# Mutating a minibinder against an MD-2-related lipid-recognition protein

The target is the MD-2-related lipid-recognition domain-containing protein of *Mythimna separata*.

Target sequence: MFRSVLLVCAVLALGKGQITEVSQCSGNFGPRPILTVVEGCRTPPCELPQGQNVTISMVFQAPHIIQNMRTTVMAFLSFLPIPFDIGELSATCNYLVNTYCPVEQGELVVYTLPLPIEEFMPVGTQLPIEIRILDDNNVGVTCSRMSIRIVPPISKKLGA

Starting binder sequence: NEDERIERRRELRRQASELLRELIELIRQLANSNGDDPGTVEIIIRMMEILEELEEIQKEDQQ

In silico complex, binder last:
């Protein structure tokens, strides 16, 4: 469990400086997380490689006891909110690193989202997104807002 | 005994949260440093101690 937390901390601690500068979400979806780390992103727009996953980590304080949570990702196209379907990834309690649901009031929670960037999203697309975590009464627990830009896939395979 | 288990669980999670807050502060200190400072080693050592304590708390919480 804490091996994943250690890895995230070690990456940040070795001076990569990848704490992401996120904004408060529009609407009533809870406060910004204590810490948001979008892999490879300090200052938005965060470059997201087409057709690949990007790890997004959030640390937040539970405002009350929470039995269950869900994650939604909203994109804003010309001010029109469009939900991004993340399927099973929306089950927030399955992606907690340091604890498990139910979480207690005041507890700090480390959450990791392996966000897939769909191949049909055009390179060069730039828009704001919000990552919203809601409890099972649809009350906002925490929310991060950042601008993203879709970039070409990163070459992970050296000529494979 | 049920009340005692609930109280212990809450106490363990409170202790874990306090350690995690300290860990986050250490992360912020390292993010603002060049990584060459003499104090960097001490920060990393404290972070490792915190992670060991968090692992012990997690094991007890899962009992």
């Amino acid at each position: 469990m804490f091996r994943s937390v250690l890895l995230v901390c070690a990456v940040l601690a070795l001076g990569k400086g990848q704490i992401t500068e996120v904004s408060q979400c529009s609407g009533n979806f809870g406060p910004r997380p204590i810490l948001t780390v979008v892999e490879g992103c300090r200052t938005p727009p965060c470059e997201l490689p087409q057709g690949q996953n990007v790890t997004i980590s959030m640390v937040f304080q539970a405002p009350h006891i929470i039995q269950n949570m869900r994650t939604t990702v909203m994109a804003f196209l010309s001010f029109l909110p469009i939900p991004f379907d993340i399927g099973e990834l929306s089950a927030t309690c399955n992606y907690l690193v340091n604890t498990y649901c139910p979480v207690e009031q005041g507890e700090l929670v480390v959450y990791t989202l392996p966000l897939p960037i769909e191949e049909f999203m055009p390179v060069g697309t730039q828009l704001p997104i919000e990552i919203r975590i809601l409890d099972d009464n649809n009350v906002g627990v925490t929310c991060s807002r950042m601008s993203i830009r879709i970039v070409p896939p990163i070459s992970k395979k050296l000529g494979a | 005994n049920e009340d005692e288990r609930i109280e212990r669980r809450r106490e363990l999670r409170r202790q874990a949260s306090e350690l995690l807050r300290e860990l986050i502060e250490l992360i912020r200190q390292l993010a603002n440093s060049n990584g060459d400072d003499p104090g960097t080693v001490e920060i990393i050592i404290r972070m490792m101690e915190i992670l060991e304590e968090l692992e012990e708390i997690q094991k007890e919480d899962q009992q």

Every structure and every effect on binding described here is computed, not measured.

## 1. S17→N

With S17→N, the modelled interface is essentially unchanged. In the binder's first helix, serine and asparagine both hydrogen-bond to the backbone of target L108 and pack against that residue. Binder R13 adds contact with target Y100, to no clear benefit. The starting sequence remains the working design.

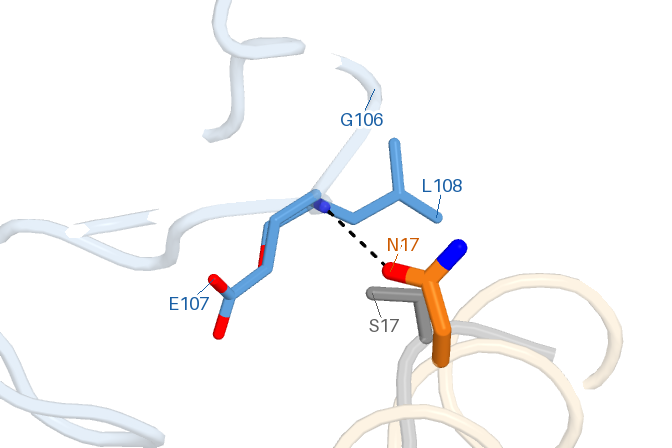
S17→N beside target G106, E107 and L108, with the old side chain gray, the new one orange and target residues blue. Dashes in these pictures mark polar contacts in a single prediction; the text follows the consensus of the predictions, so the two can differ.

## 2. R9→H

Predicted affinity decreases with R9→H. The arginine, early in the first helix, forms a salt bridge with target E104 and a hydrogen bond to the backbone of target P102. The variant cannot be placed reliably, but the shorter, mostly uncharged histidine probably lacks the reach and charge for these contacts.

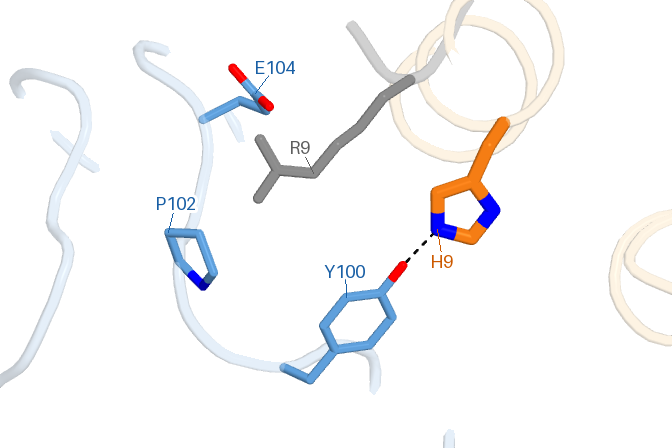
R9→H near target Y100, P102 and E104.

## 3. R9→M + R28→E

The pair R9→M + R28→E is computed to be unfavorable, and its binding position is uncertain. Methionine cannot form the salt bridge to target E104. Farther along the helix, glutamate replaces an arginine that rests on target I19 and donates a hydrogen bond to the target I34 backbone. Either mutation could be responsible.

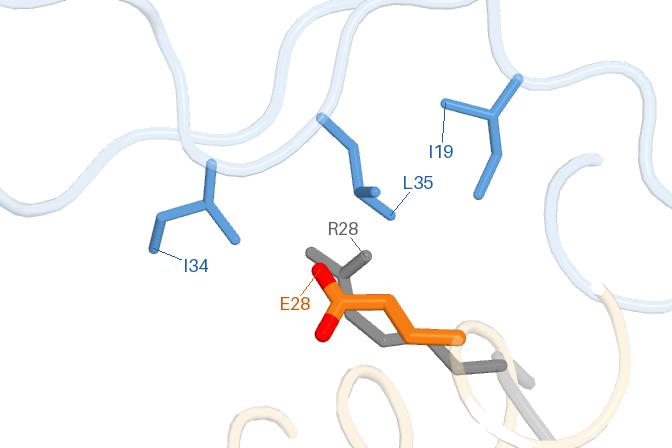
R28→E near target I19, I34 and L35.

## 4. R13→N

R13→N makes the modelled interaction much weaker, leaving no dependable pose. This first-helix arginine hydrogen-bonds to target T99 and the backbones of Y100 and P102, while packing against target E107 and forming a salt bridge with it. Short, neutral asparagine is unlikely to span that network.

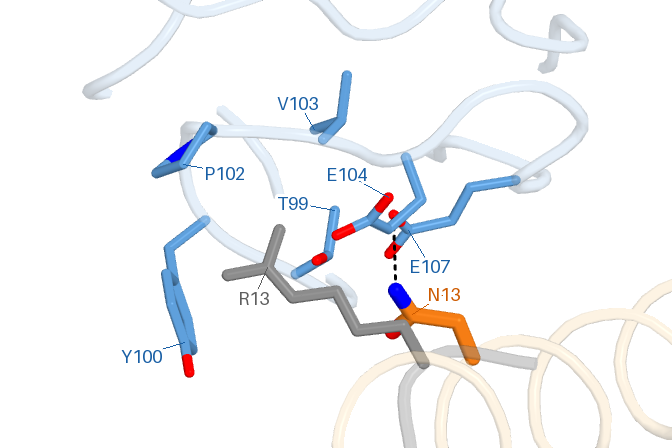
R13→N beside target T99, Y100 and P102 through E104, with E107.

## 5. R21→P

The modelled interface deteriorates sharply with R21→P, and the binder's placement becomes uncertain. The arginine hydrogen-bonds to the backbone of target G106 and lies against target L108. Proline cannot donate that bond and, lacking a backbone NH, may also distort the first helix.

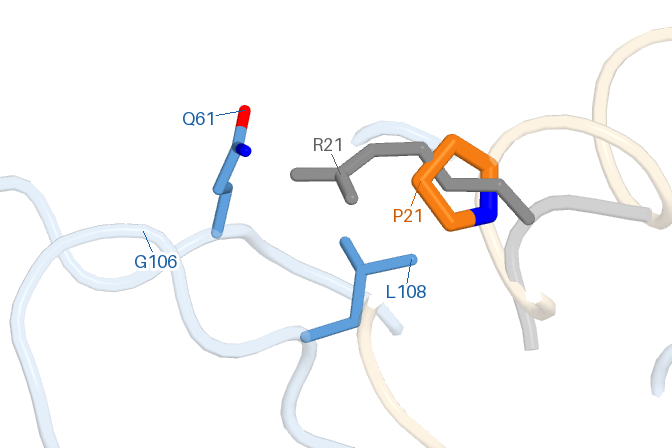
R21→P near target Q61, G106 and L108.

## 6. R21→S

Predicted affinity decreases for R21→S, though less than for proline. Again there is no reliable pose. Serine is less disruptive to a helix but probably too short to reach target G106 or cover L108, suggesting that the arginine side chain itself matters.

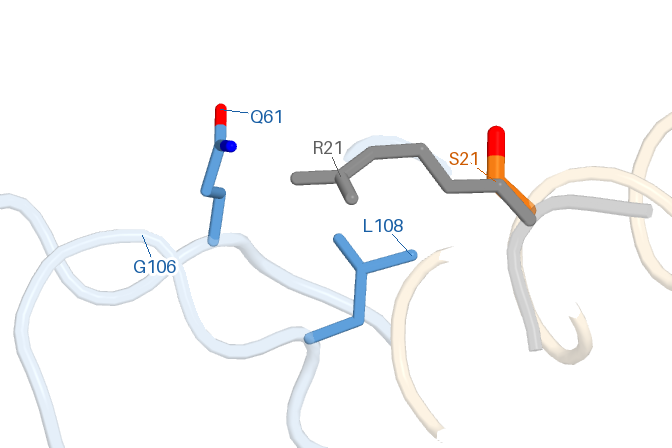
R21→S near target Q61, G106 and L108.

## 7. R13→Y

R13→Y is computed to be highly unfavorable and yields no trustworthy placement. Tyrosine is large, but its rigid, neutral ring cannot form a salt bridge with target E107. Taken with the asparagine result, this suggests that the site needs charge and hydrogen-bond donors as well as size.

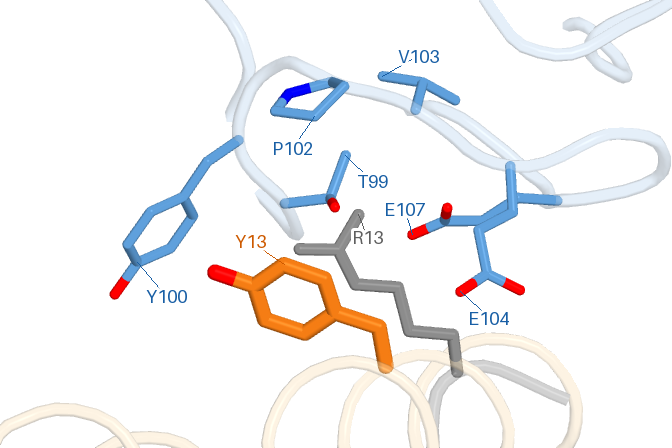
R13→Y beside target T99, Y100, P102, E104 and E107.

## 8. E55→S + D61→Y

With E55→S + D61→Y, predicted affinity decreases greatly and the pose becomes uncertain. Both positions lie in the binder's second helix, where E55 has no consistent target contact and D61 only grazes target Y100. These sparse contacts do not explain the loss, and the mutations' effects cannot be separated.

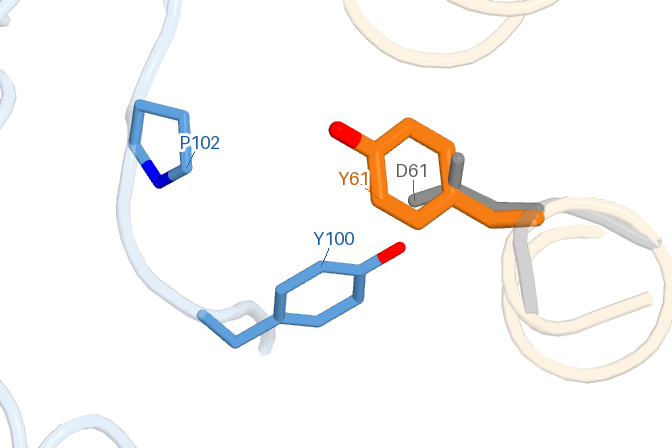
D61→Y near target Y100 and P102, with the variant laid onto the earlier design's pose.

## 9. L23→V + Q58→M

The modelled interface improves with L23→V + Q58→M. In the first helix, L23 has no steady target contact, whereas valine brushes target V11. In the second, Q58 skims target M1, F2 and N98, whereas methionine packs against N98.

Binder I27 also gains contact with target G15, and binder E55 and D61 form hydrogen bonds to target S4 and Y100, respectively. The helices may sit more snugly, although neither mutation can take sole credit. Both enter the working design.

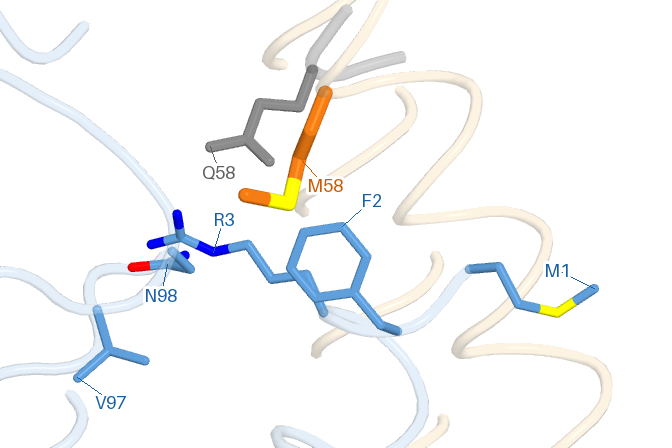
Q58→M beside target M1, F2, R3, V97 and N98.

## 10. R21→P

In the new working design, R21→P makes the modelled interaction far weaker, with no settled pose. Here the arginine's only steady contact is packing against target L108. Losing the G106 hydrogen bond therefore cannot be the whole explanation for proline's cost; lost packing and helix distortion remain plausible.

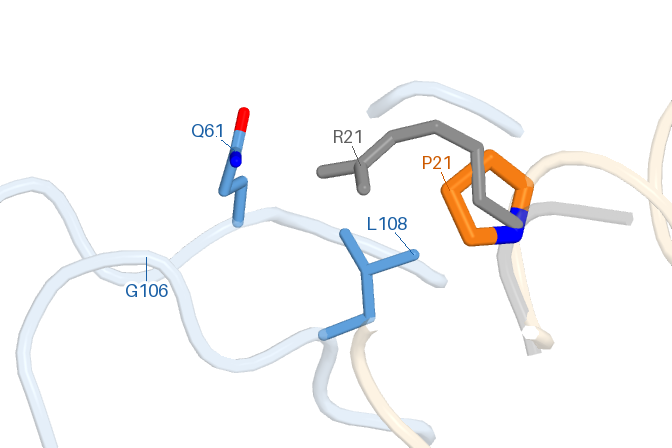
R21→P near target Q61, G106 and L108.

## 11. R13→N

Predicted affinity again decreases steeply with R13→N, and the binder cannot be positioned with confidence. The arginine retains its earlier network and now also packs against target E104. The contacts gained in variant 9 apparently cannot compensate for its removal.

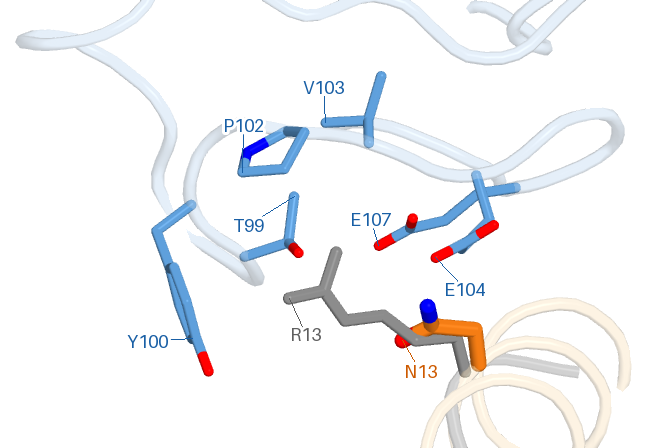
R13→N near target T99, Y100, P102, E104 and E107, with the variant laid onto the earlier design's pose.

## 12. I24→V

I24→V is computed to be favorable. The first-helix isoleucine packs against target I34, L35 and V59; valine, one carbon smaller, keeps only L35. Binder E55 gains contact with target R3, but binder S17, I27 and L51 lose packing against target L108, G15 and V8, respectively.

The contacts alone do not explain the gain, though a smaller hydrophobic side chain may fit this patch more easily. V24 joins the working design.

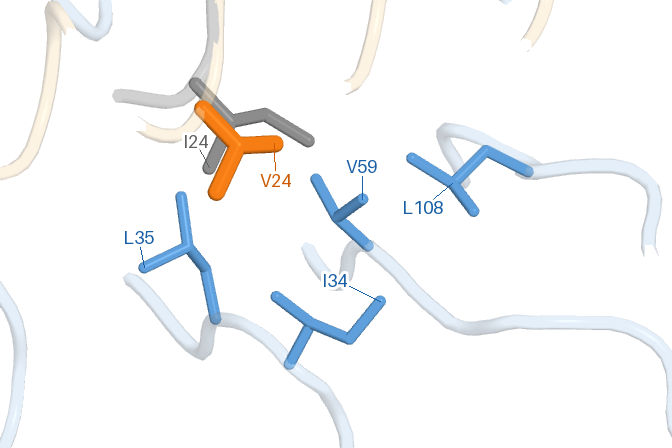
I24→V beside target I34, L35, V59 and L108.

## 13. L54→N

Predicted affinity increases with L54→N. The second-helix leucine has no steady target contact, and asparagine only just reaches target L7, but the binder shifts. Binder S17 now packs against target E107, binder R21 hydrogen-bonds to target Q61, and binder I27 meets target V11. Meanwhile, binder L20, I27 and M58 lose contact with target V110, I19 and N98, respectively.

The benefit probably comes from this repositioning more than from asparagine's own contact. N54 is carried forward.

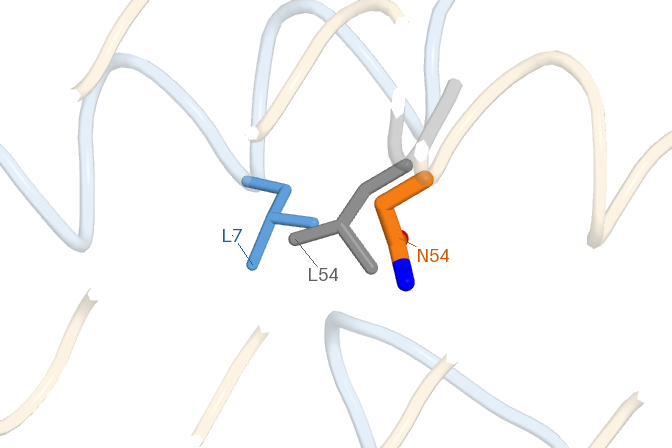
L54→N near target L7.

## 14. I27→T + M47→R

The modelled interface deteriorates severely with I27→T + M47→R. Binder I27, in the first helix, packs against target V11, L14 and L35; threonine trades V11 for I19. Binder M47, in the second, also packs against target V11, while arginine finds no steady partner.

The binder shifts, its R13 replacing its R9 in the salt bridge to target E104. Polar side chains probably suit this hydrophobic surface poorly, but the pair does not reveal each mutation's share.

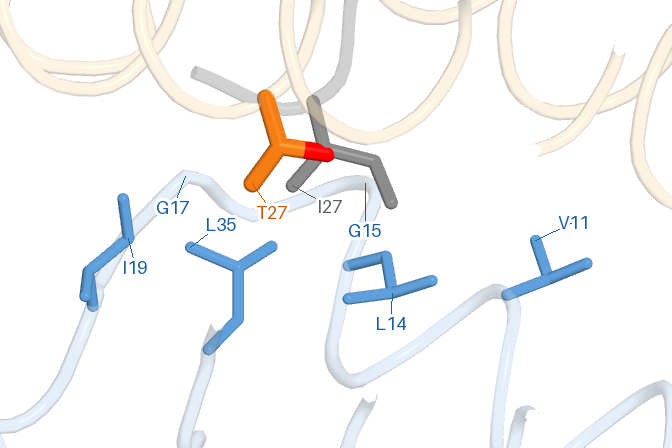
I27→T among target V11, L14, G15, G17, I19 and L35.

## 15. M47→R

Alone, M47→R is computed to be strongly unfavorable and gives no reliable pose. Replacing methionine with a charged group beside nonpolar target V11 probably costs both packing and hydration. This mutation could account for the previous result, leaving the effect of I27→T unknown.

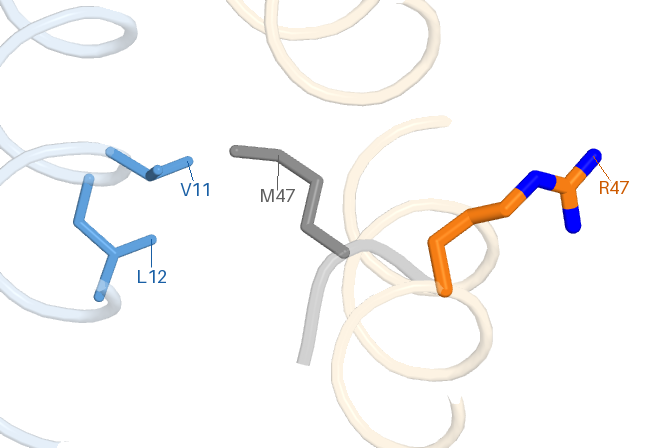
M47→R near target V11 and L12, with the variant laid onto the earlier design's pose.

## 16. K59→E

K59→E leaves predicted affinity about the same. Near the end of the second helix, lysine has no steady target contact and glutamate merely brushes target M1, which may explain why reversing the charge matters little. Binder D61 loses its backbone hydrogen bond to target Y100. The working design keeps K59.

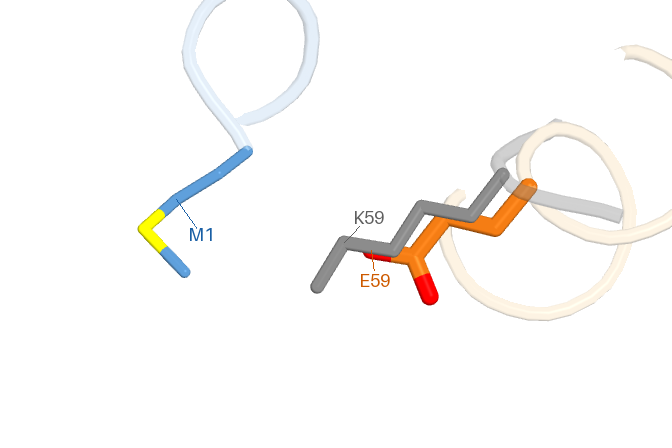
K59→E near target M1.

## 17. R13→K + E55→D

The modelled interaction gets much weaker with R13→K + E55→D. Lysine keeps the salt bridge to target E107 and the bonds to the Y100 and P102 backbones, and adds packing on Y100, but loses the T99 hydrogen bond and E104 packing. The shorter aspartate nearly loses the contact that binder E55 makes with target S4.

The pose shifts, breaking the salt bridge between binder R9 and target E104, along with some packing on target L14 and G15. Preserving charge is insufficient here, although either mutation may be the cause.

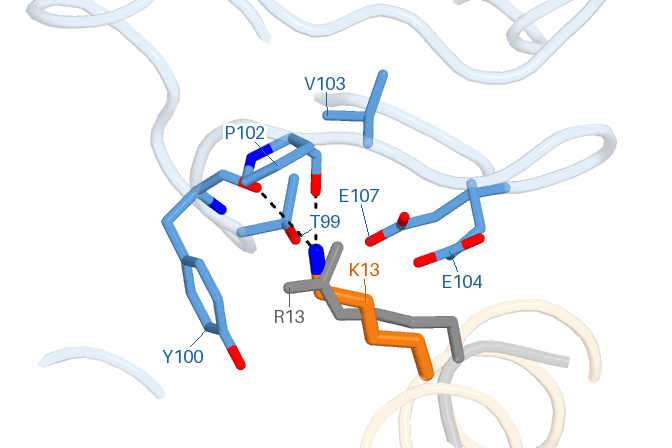
R13→K beside target T99, Y100, P102, E104 and E107.

## 18. S17→N

This time S17→N decreases predicted affinity greatly, leaving the pose uncertain. Serine still hydrogen-bonds to the target L108 backbone, but since variant 13 it also packs against target E107. The shifted helix may leave no room for asparagine. A mutation tolerated in one design need not be tolerated in its descendants.

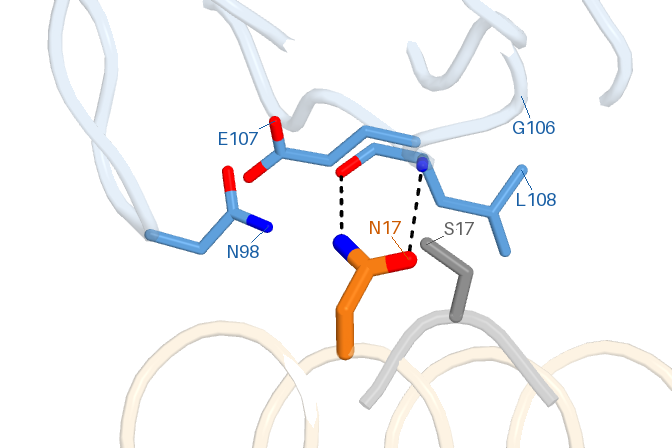
S17→N near target N98, G106, E107 and L108.

## What the predictions favor

The best design is variant 13, carrying L23→V + I24→V + L54→N + Q58→M. Its interface is confidently modelled, and its predicted affinity is far higher than at the start.

Final binder sequence: NEDERIERRRELRRQASELLREVVELIRQLANSNGDDPGTVEIIIRMMEILEENEEIMKEDQQ

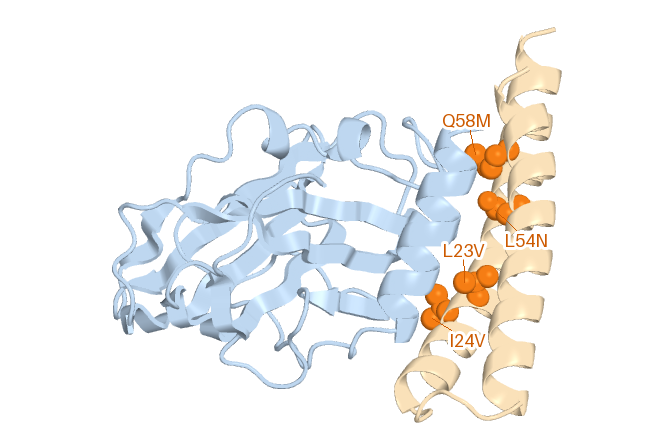
The final complex, with the target pale blue, the binder pale orange and side chains that differ from the start as orange spheres.

The predictions favor long, positively charged side chains facing the target's stretch from T99 to L108. Binder R13 appears central, joining the loop's hydrogen-bond acceptors to a salt bridge with target E107. Binder R9 and R10 pair with target E104, while binder R21 reaches target Q61, G106 and L108. Between these arginines, binder position 17 favors a small hydrogen-bonding serine.

The target's nonpolar surface calls for hydrophobic partners. Binder V23, I27, M47 and L51 gather around target V11, and a compact valine at binder position 24 meets target L35. In the second helix, binder M58, D61 and Q62 contact target Y100, and N54 is favored over leucine, apparently through its effect on the pose.

The changes to avoid are replacing binder R9, R13 or R21 with neutral residues, putting proline in the first helix, enlarging S17 in the final design, and placing a charge against target V11.